# Editing a minibinder against a Moraxellaceae MCR_0457 family protein

The target was an MCR_0457 family protein from Moraxellaceae, or possibly one domain of it. Its site was a mostly helical surface that combined the chain's N-terminus with aliphatic, aromatic and acidic side chains.

Target sequence: MLQVISEMCPPMLNAKQRTNFAKAYNTELQNLMPTISEPKAAVQYLSTQTDYQQILNDTRQWLLSFPKADNQQMCFELAESGMGE

Starting minibinder, 64 residues: MSELEKYAEKAKRAAERLLKSKSKGAAREILRLFALADLIILFSILGDKEEAEKFKKAFEEALK

Here is the predicted structure of the unmutated complex.
């Protein structure tokens, strides 16, 4: 599910916003996965699992069902929340 | 619907409410709920019921 957000947001953001988005994204991974030494690797492993790929495809289609402006606003808010992290 | 799909659906339904609310911090809450759902699914696939249950509890707290 996180992978869908990490795919969708960067294309909607400028370079500064992408940096701040990455800070917000990585902060949440670190806060929720403090006992996992490689949080990004864990998410990547999950994306290779057949049982998860259907959920990922459904999530991607679900997110695309919203107006582009709503999705863009979500990505802007994520980047803004990453400022000063 | 499988248990894995159940948590994914719960996260999407909560995200819809958060997007409609337009409240400050909604986007960060969506990110957090999606991360928790991914962890539940990850540890369920790995067969680690103890870790999966830990993240299920954290997910339910986040929904409150």
């Amino acid at each position: 599910m996180l992978q869908v957000i990490s795919e969708m947001c960067p294309p909607m953001l400028n370079a500064k916003q992408r940096t701040n988005f990455a800070k917000a994204y990585n902060t949440e991974l670190q806060n929720l996965m403090p006992t996992i030494s490689e949080p990004k690797a864990a998410v990547q492993y999950l994306s290779t699992q057949t049982d998860y790929q259907q959920i990922l495809n459904d999530t991607r289609q679900w997110l695309l069902s919203f107006p582009k402006a709503d999705n863009q606003q979500m990505c802007f808010e994520l980047a803004e929340s990453g400022m000063g992290e | 619907m499988s248990e894995l799909e159940k948590y994914a659906e719960k996260a999407k339904r909560a995200a819809e409410r958060l997007l409609k609310s337009k409240s400050k911090g909604a986007a960060r809450e969506i990110l957090r709920l999606f991360a928790l759902a991914d962890l539940i699914i990850l540890f369920s696939i790995l067969g680690d019921k103890e870790e999966a249950e830990k993240f299920k509890k954290a997910f339910e707290e986040a929904l409150k």

All structures and effects on binding were computed rather than measured. Each design was made from, and compared with, the best one so far, called the baseline. Edits always refer to the binder.

## The second helix and the target's nonpolar surface

R32K+L46E was predicted to leave the stability of the complex about the same, and the starting design remained the baseline. On the binder's second helix, Arg32 had only grazed target Glu28 and Leu32, while lysine rested against Glu28. Glutamate at binder position 46 lay against target Tyr45, as leucine had, suggesting some tolerance at both positions.

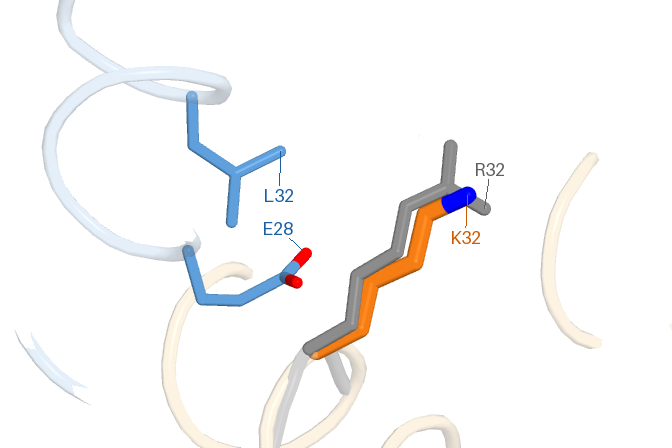
R32K, with the old side chain in gray, the new one in orange, and target Glu28 and Leu32 in blue. The close-ups each come from a single predicted structure, whose polar contacts are dashed; the text counts only contacts that most of the models share.

K12R+F34R was predicted to destabilize the complex severely. Binder Lys12, on the first helix, had touched target Met1 and Trp62, and binder Phe34, on the second, had nestled among target Met1, Ile5 and Trp62. The edited binder could not be placed reliably, so its contacts were unknown. A charge in that nonpolar cluster was a plausible cause.

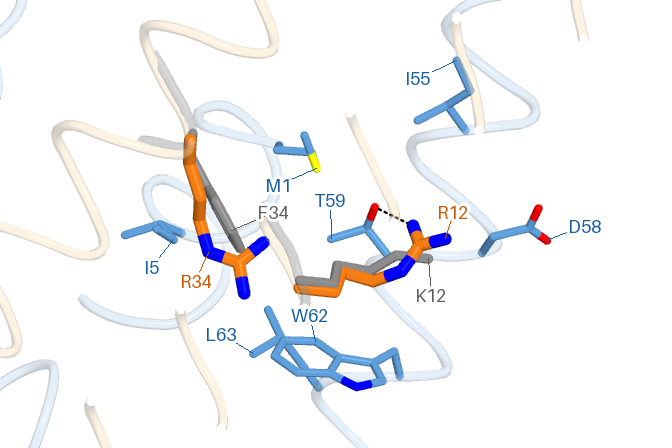
F34R and K12R, shown with target Met1, Ile5, Thr59 and Trp62.

For L4A+L31E, the prediction was a destabilized complex. Binder position 4 hardly reached target Ile55 in either form. Binder Leu31, however, had fitted among target Leu2, Ile5, Tyr25, Glu28 and Leu78. Glutamate lost Ile5 and Tyr25 and brought its negative charge close to Glu28, probably adding repulsion to poorer packing.

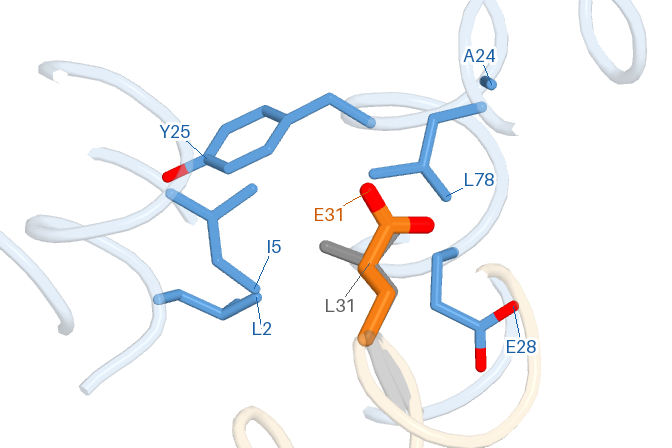
L31E among target Leu2, Ile5, Tyr25, Glu28 and Leu78.

F34Q+L42K was also predicted to destabilize the complex. Binder Gln34 kept target Ile5 but lost Met1 and Trp62, and binder Asp38 lost its hydrogen bond to the Met1 backbone. Binder Leu42 had lain against target Tyr45 and Leu46; lysine exchanged Tyr45 for Tyr52 and formed a salt bridge with target Glu38. That ion pair apparently did not make up for the losses.

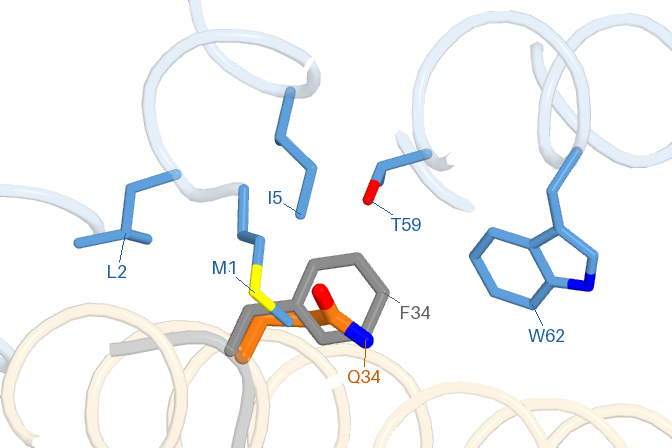
F34Q beside target Met1, Leu2, Ile5 and Trp62.

With A8M+L19F, the complex was predicted to be destabilized. On the binder's first helix, Met8 kept alanine's contact with target Met1 and added Ile55, while Phe19 kept leucine's contact with target Met74 but traded Phe66 for Asp70. Binder Ala11 and Lys12 lost target Met1, and binder Ala15 lost target Trp62, as though the extra bulk had shifted the helix.

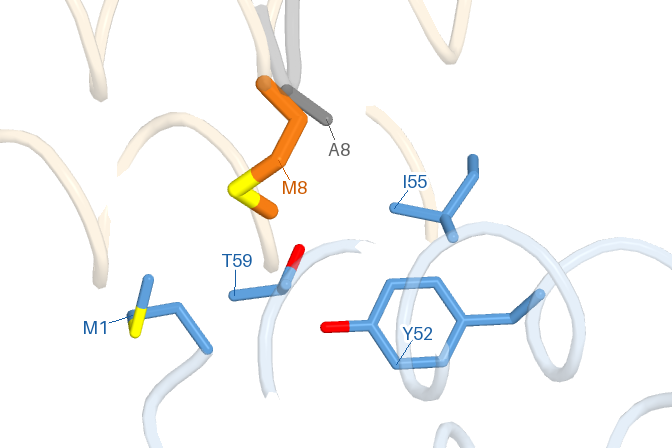
A8M with target Met1, Tyr52, Ile55 and Thr59.

F34N+L42K was predicted to destabilize the complex greatly. Of the phenyl ring's former partners, binder Asn34 retained only target Met1, and binder Lys42 gave up leucine's packing without finding a steady partner. This design differed from F34Q+L42K only at position 34, suggesting that the shorter amide filled the ring's space even less well.

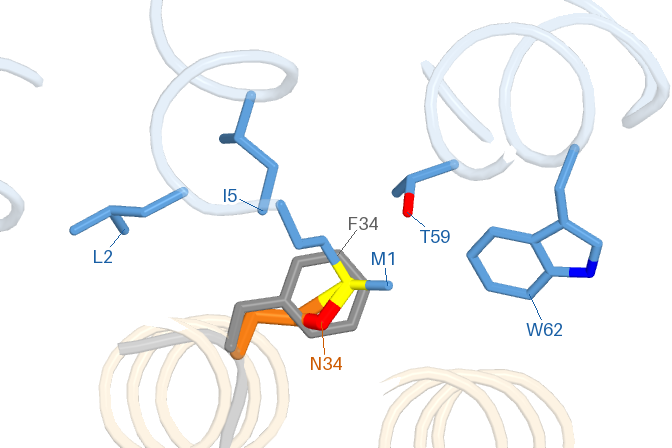
F34N beside target Met1, Leu2, Ile5 and Trp62.

## Around the target's C-terminal end

Strong destabilization was predicted for R28Y+A35V. Binder Arg28 had formed salt bridges with target Glu28 and Glu85 and hydrogen bonds with Ser81, including its backbone. Tyrosine hydrogen-bonded to target Glu28 and touched Met83, but a neutral ring could not supply the ion pairs. Binder Val35 added target Leu32 to alanine's contact with Leu2, while nearby binder Leu31 lost target Ile5 and Tyr25. Either edit could have contributed.

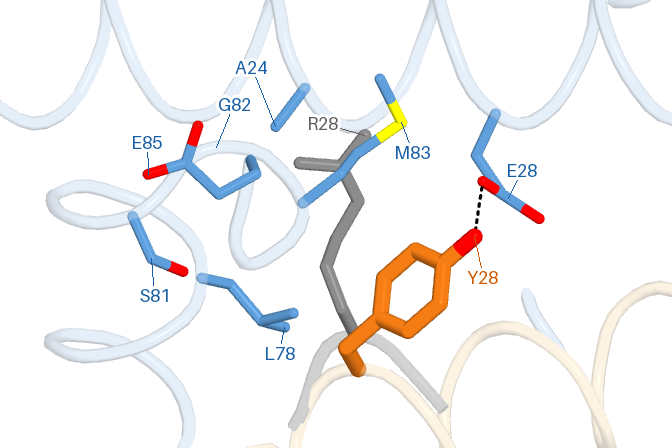
R28Y with target Glu28, Ser81, Met83 and Glu85.

A27N+R28Q was predicted to destabilize the complex sharply. Binder Asn27 preserved alanine's packing against target Met74 and Leu78 and added a hydrogen bond to Glu77. Binder Gln28 merely touched target Ser81, with none of arginine's salt bridges or hydrogen bonds. The shared loss in this design and the previous one suggested that the acidic patch favored a long, positive side chain.

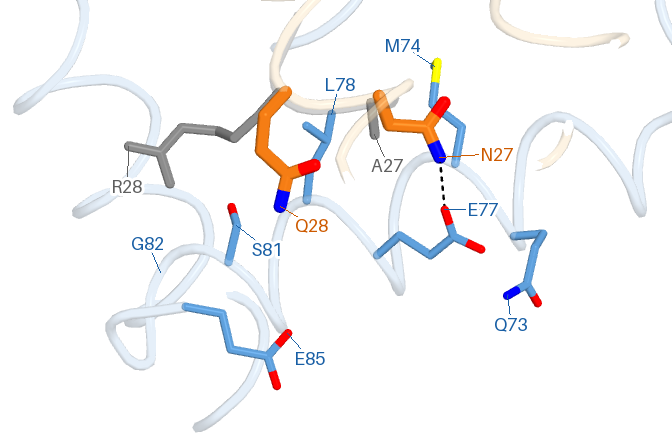
R28Q and A27N near target Met74, Glu77, Leu78, Ser81 and Glu85.

## Both helices around target Met1 and Trp62

K12R+G25E was predicted to stabilize the complex and became the baseline. Binder Arg12 stayed against target Trp62 and replaced lysine's Met1 contact with a hydrogen bond to target Thr59, plausibly helped by the reach of its guanidinium group. Binder position 25 had no lasting target contact before or after, although neighboring Lys24 gained target Glu77 and Ser81. Neither edit could be credited alone, but the result pointed to F34R as the likelier problem in K12R+F34R.

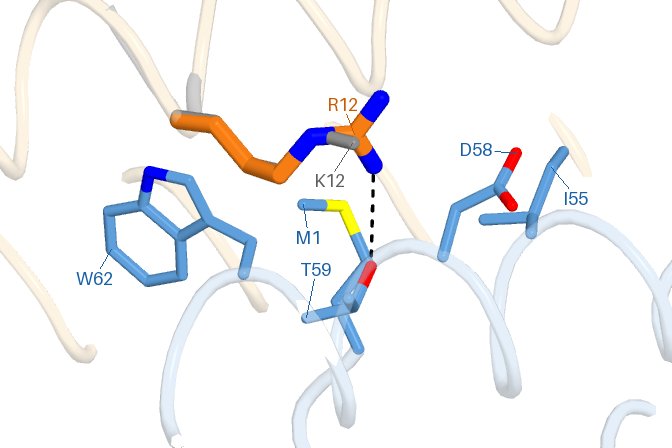
K12R with target Met1, Asp58, Thr59 and Trp62.

K22E+F34Q brought a large predicted destabilization. Lys22, in the binder's loop, had formed a salt bridge with target Asp70; glutamate lost it and only brushed target Glu77. Binder Gln34 held on to target Met1 but lost Leu2, Ile5 and Trp62. Both the charge reversal beside acidic residues and the missing ring were likely costs.

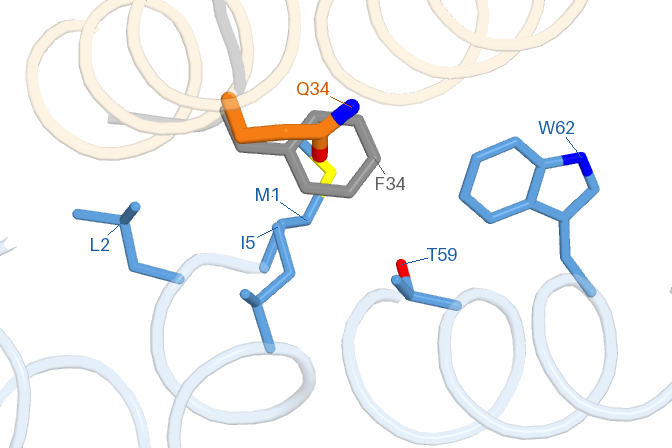
F34Q among target Met1, Leu2, Ile5, Thr59 and Trp62.

A8M+L36Y was predicted to destabilize the complex substantially. Binder Ala8 had touched target Met1 and Ile55, whereas methionine kept only Ile55. Binder Leu36 had rested on target Leu32, which tyrosine scarcely reached. Binder Leu19 and Leu39 also lost target Phe66 and Met33, respectively. The larger side chains seemed to unsettle the fit, despite a new salt bridge from binder Arg32 to target Glu28.

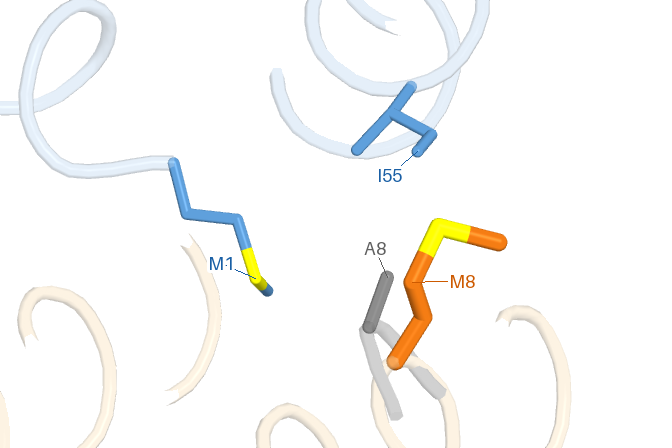
A8M next to target Met1 and Ile55.

The prediction for R12E+L36I was a destabilized complex. Like arginine, binder Glu12 hydrogen-bonded to target Thr59 and touched Trp62, and it added Met1. Binder Ile36 kept leucine's contact with target Leu32. Although binder Ala8 lost target Ile55, the contacts did not clearly explain the result.

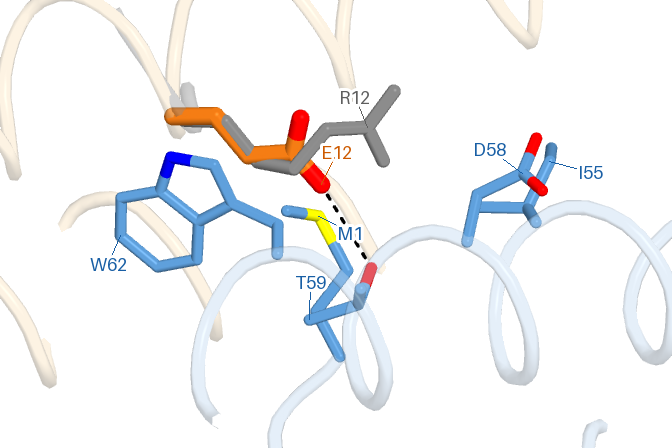
R12E with target Met1, Asp58, Thr59 and Trp62.

L4F+D38V was predicted to destabilize the complex. Binder position 4 remained at the fringe of target Ile55. Binder Asp38 had hydrogen-bonded to target Tyr52 and to the backbone of Met1 and Leu2, where a carboxylate suited the exposed NH groups at the start of a helix. Valine touched Met1 and Tyr52 but could not make those bonds, which probably accounted for the decline.

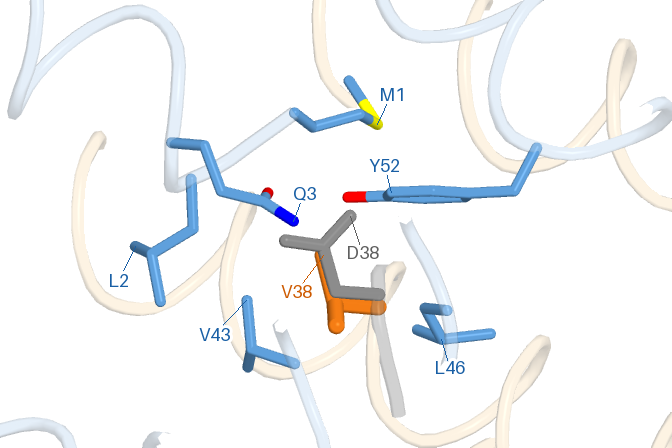
D38V near target Met1, Leu2, Leu46 and Tyr52.

E16T+S23G was predicted to stabilize the complex, and both edits were carried into the baseline. Binder Thr16 kept glutamate's hydrogen bond to target Trp62 and its contact with Phe66, though it no longer packed against Trp62. In the binder's loop, Ser23 had only skimmed target Glu77, whereas Gly23 hydrogen-bonded to it through the backbone, perhaps owing to glycine's conformational freedom. Binder Arg12 also gained a backbone hydrogen bond to target Trp62, and binder Phe34 reached target Thr59. The two edits' contributions could not be separated.

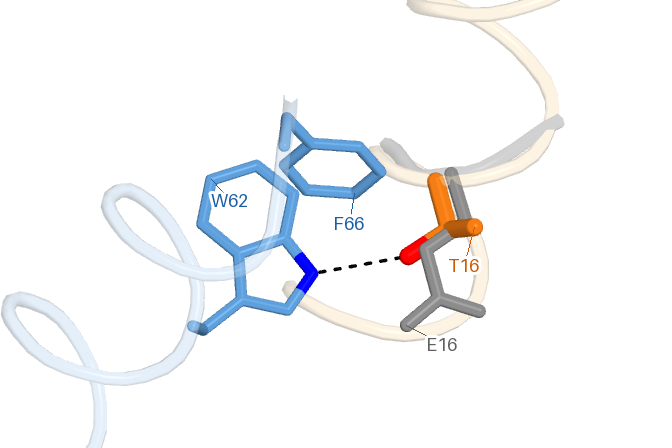
E16T beside target Trp62 and Phe66.

With A11M+F43Y, the complex was predicted to be destabilized. Binder Met11 touched target Met1 just as alanine had, but neighboring binder Arg12 lost that residue and its backbone hydrogen bond to target Trp62. Binder Phe43 had leaned on target Ile36, which tyrosine hardly met. Crowding along the first helix, looser packing on the second, or both may have been responsible.

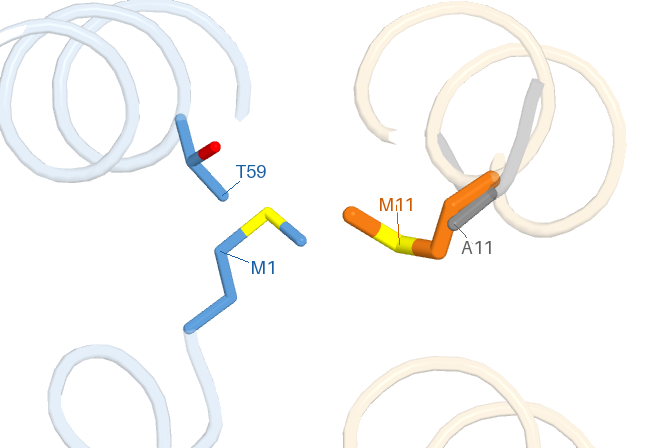
A11M with target Met1 and Thr59.

## The binder's loop and its flanking turns

L19Q+R28Y was predicted to destabilize the complex severely. Binder Gln19 kept leucine's contact with target Phe66, lost Asp70 and hydrogen-bonded to Asn71. Binder Tyr28 again hydrogen-bonded to target Glu28, but arginine's salt bridges, its bonds to target Ser81 and its packing against Ala24 and Leu78 were gone. This reinforced the case for arginine, though it was not edited alone.

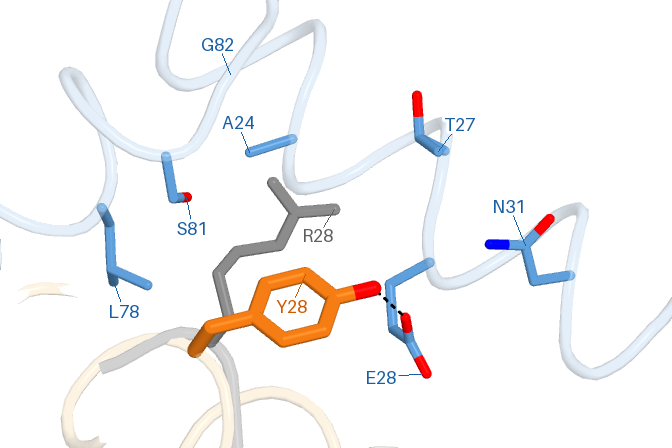
R28Y among target Ala24, Glu28, Leu78 and Ser81.

For L31F+F43L, strong destabilization was predicted. Binder Phe31 kept most of leucine's partners but exchanged target Ile5 for Met83, and shortening binder Phe43 to leucine lost target Ile36. The binder's loop also lost its salt bridge to target Asp70 and its hydrogen bond to Glu77. A ring at position 31 may have been too large to let this end of the helix settle.

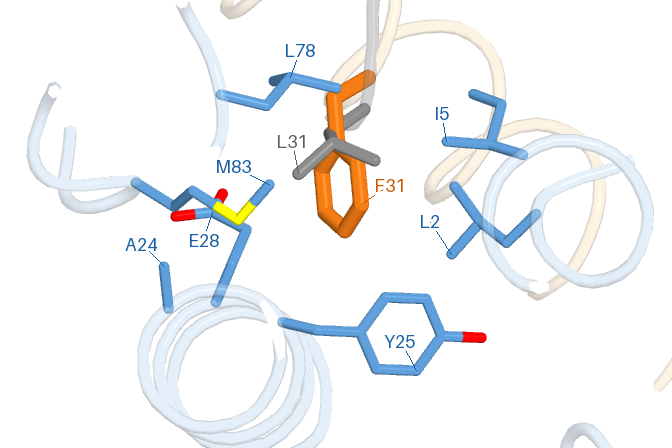
L31F with target Leu2, Ile5, Tyr25, Leu78 and Met83.

G23V+I30M was predicted neither to stabilize nor to destabilize the complex appreciably, so the baseline stood. Binder Met30 kept isoleucine's contact with target Met74 and extended to Ile5. Binder Val23 lost glycine's hydrogen bond to target Glu77, and the salt bridge from binder Lys22 to target Asp70 disappeared. Added packing may have offset the loop's losses.

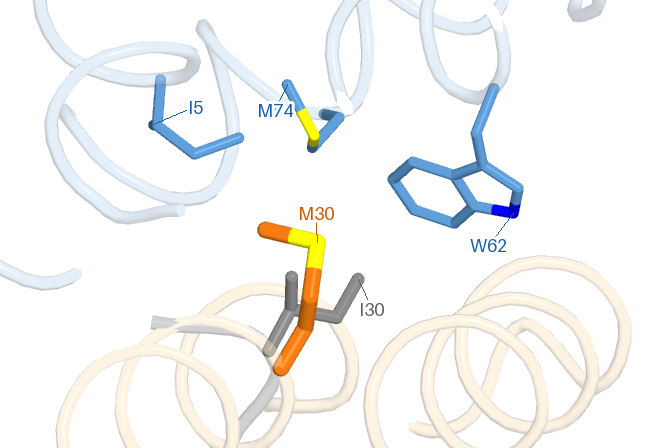
I30M near target Ile5, Trp62 and Met74.

## The whole interface

The best design carried K12R+E16T+S23G+G25E. It was predicted to form a more stable complex than the starting design, and its interface was modelled with confidence.

Final sequence: MSELEKYAEKARRAATRLLKSKGKEAAREILRLFALADLIILFSILGDKEEAEKFKKAFEEALK

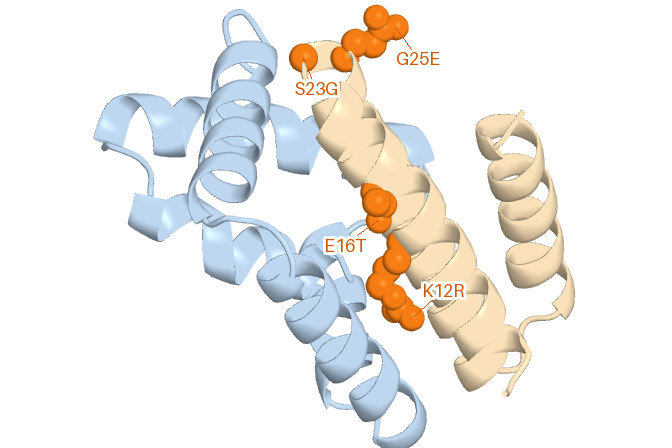
The final complex, with the target in pale blue, the binder in pale orange and the side chains changed from the start as orange spheres.

Because edits came in pairs, preferences at single positions remained inferences. The predictions favored a nonpolar face on the binder's second helix, with aromatic Phe34 against target Met1, Leu2, Ile5 and Trp62, and medium-sized, aliphatic Leu31 beside it. Polar anchors flanked that face: positive binder Arg28 for target Glu28, Ser81 and Glu85, and the carboxylate of binder Asp38 for the target's N-terminal backbone and Tyr52. Binder Leu36, Leu42 and Phe43 extended the packing.

On the binder's first helix, the predictions favored small Ala8 and Ala11, nonpolar Leu19, and hydrogen-bonding Arg12 and Thr16. In its loop, they favored Lys22 and Gly23 facing target Asp70 and Glu77. Binder positions 32 and 46 tolerated their paired changes, as did 23 and 30. The binder changes to avoid, by these predictions, were polar or charged replacements for Phe34, neutral ones for Arg28 or Asp38, acids at positions 12, 22 or 31, and extra bulk at 8, 11, 31 or 36.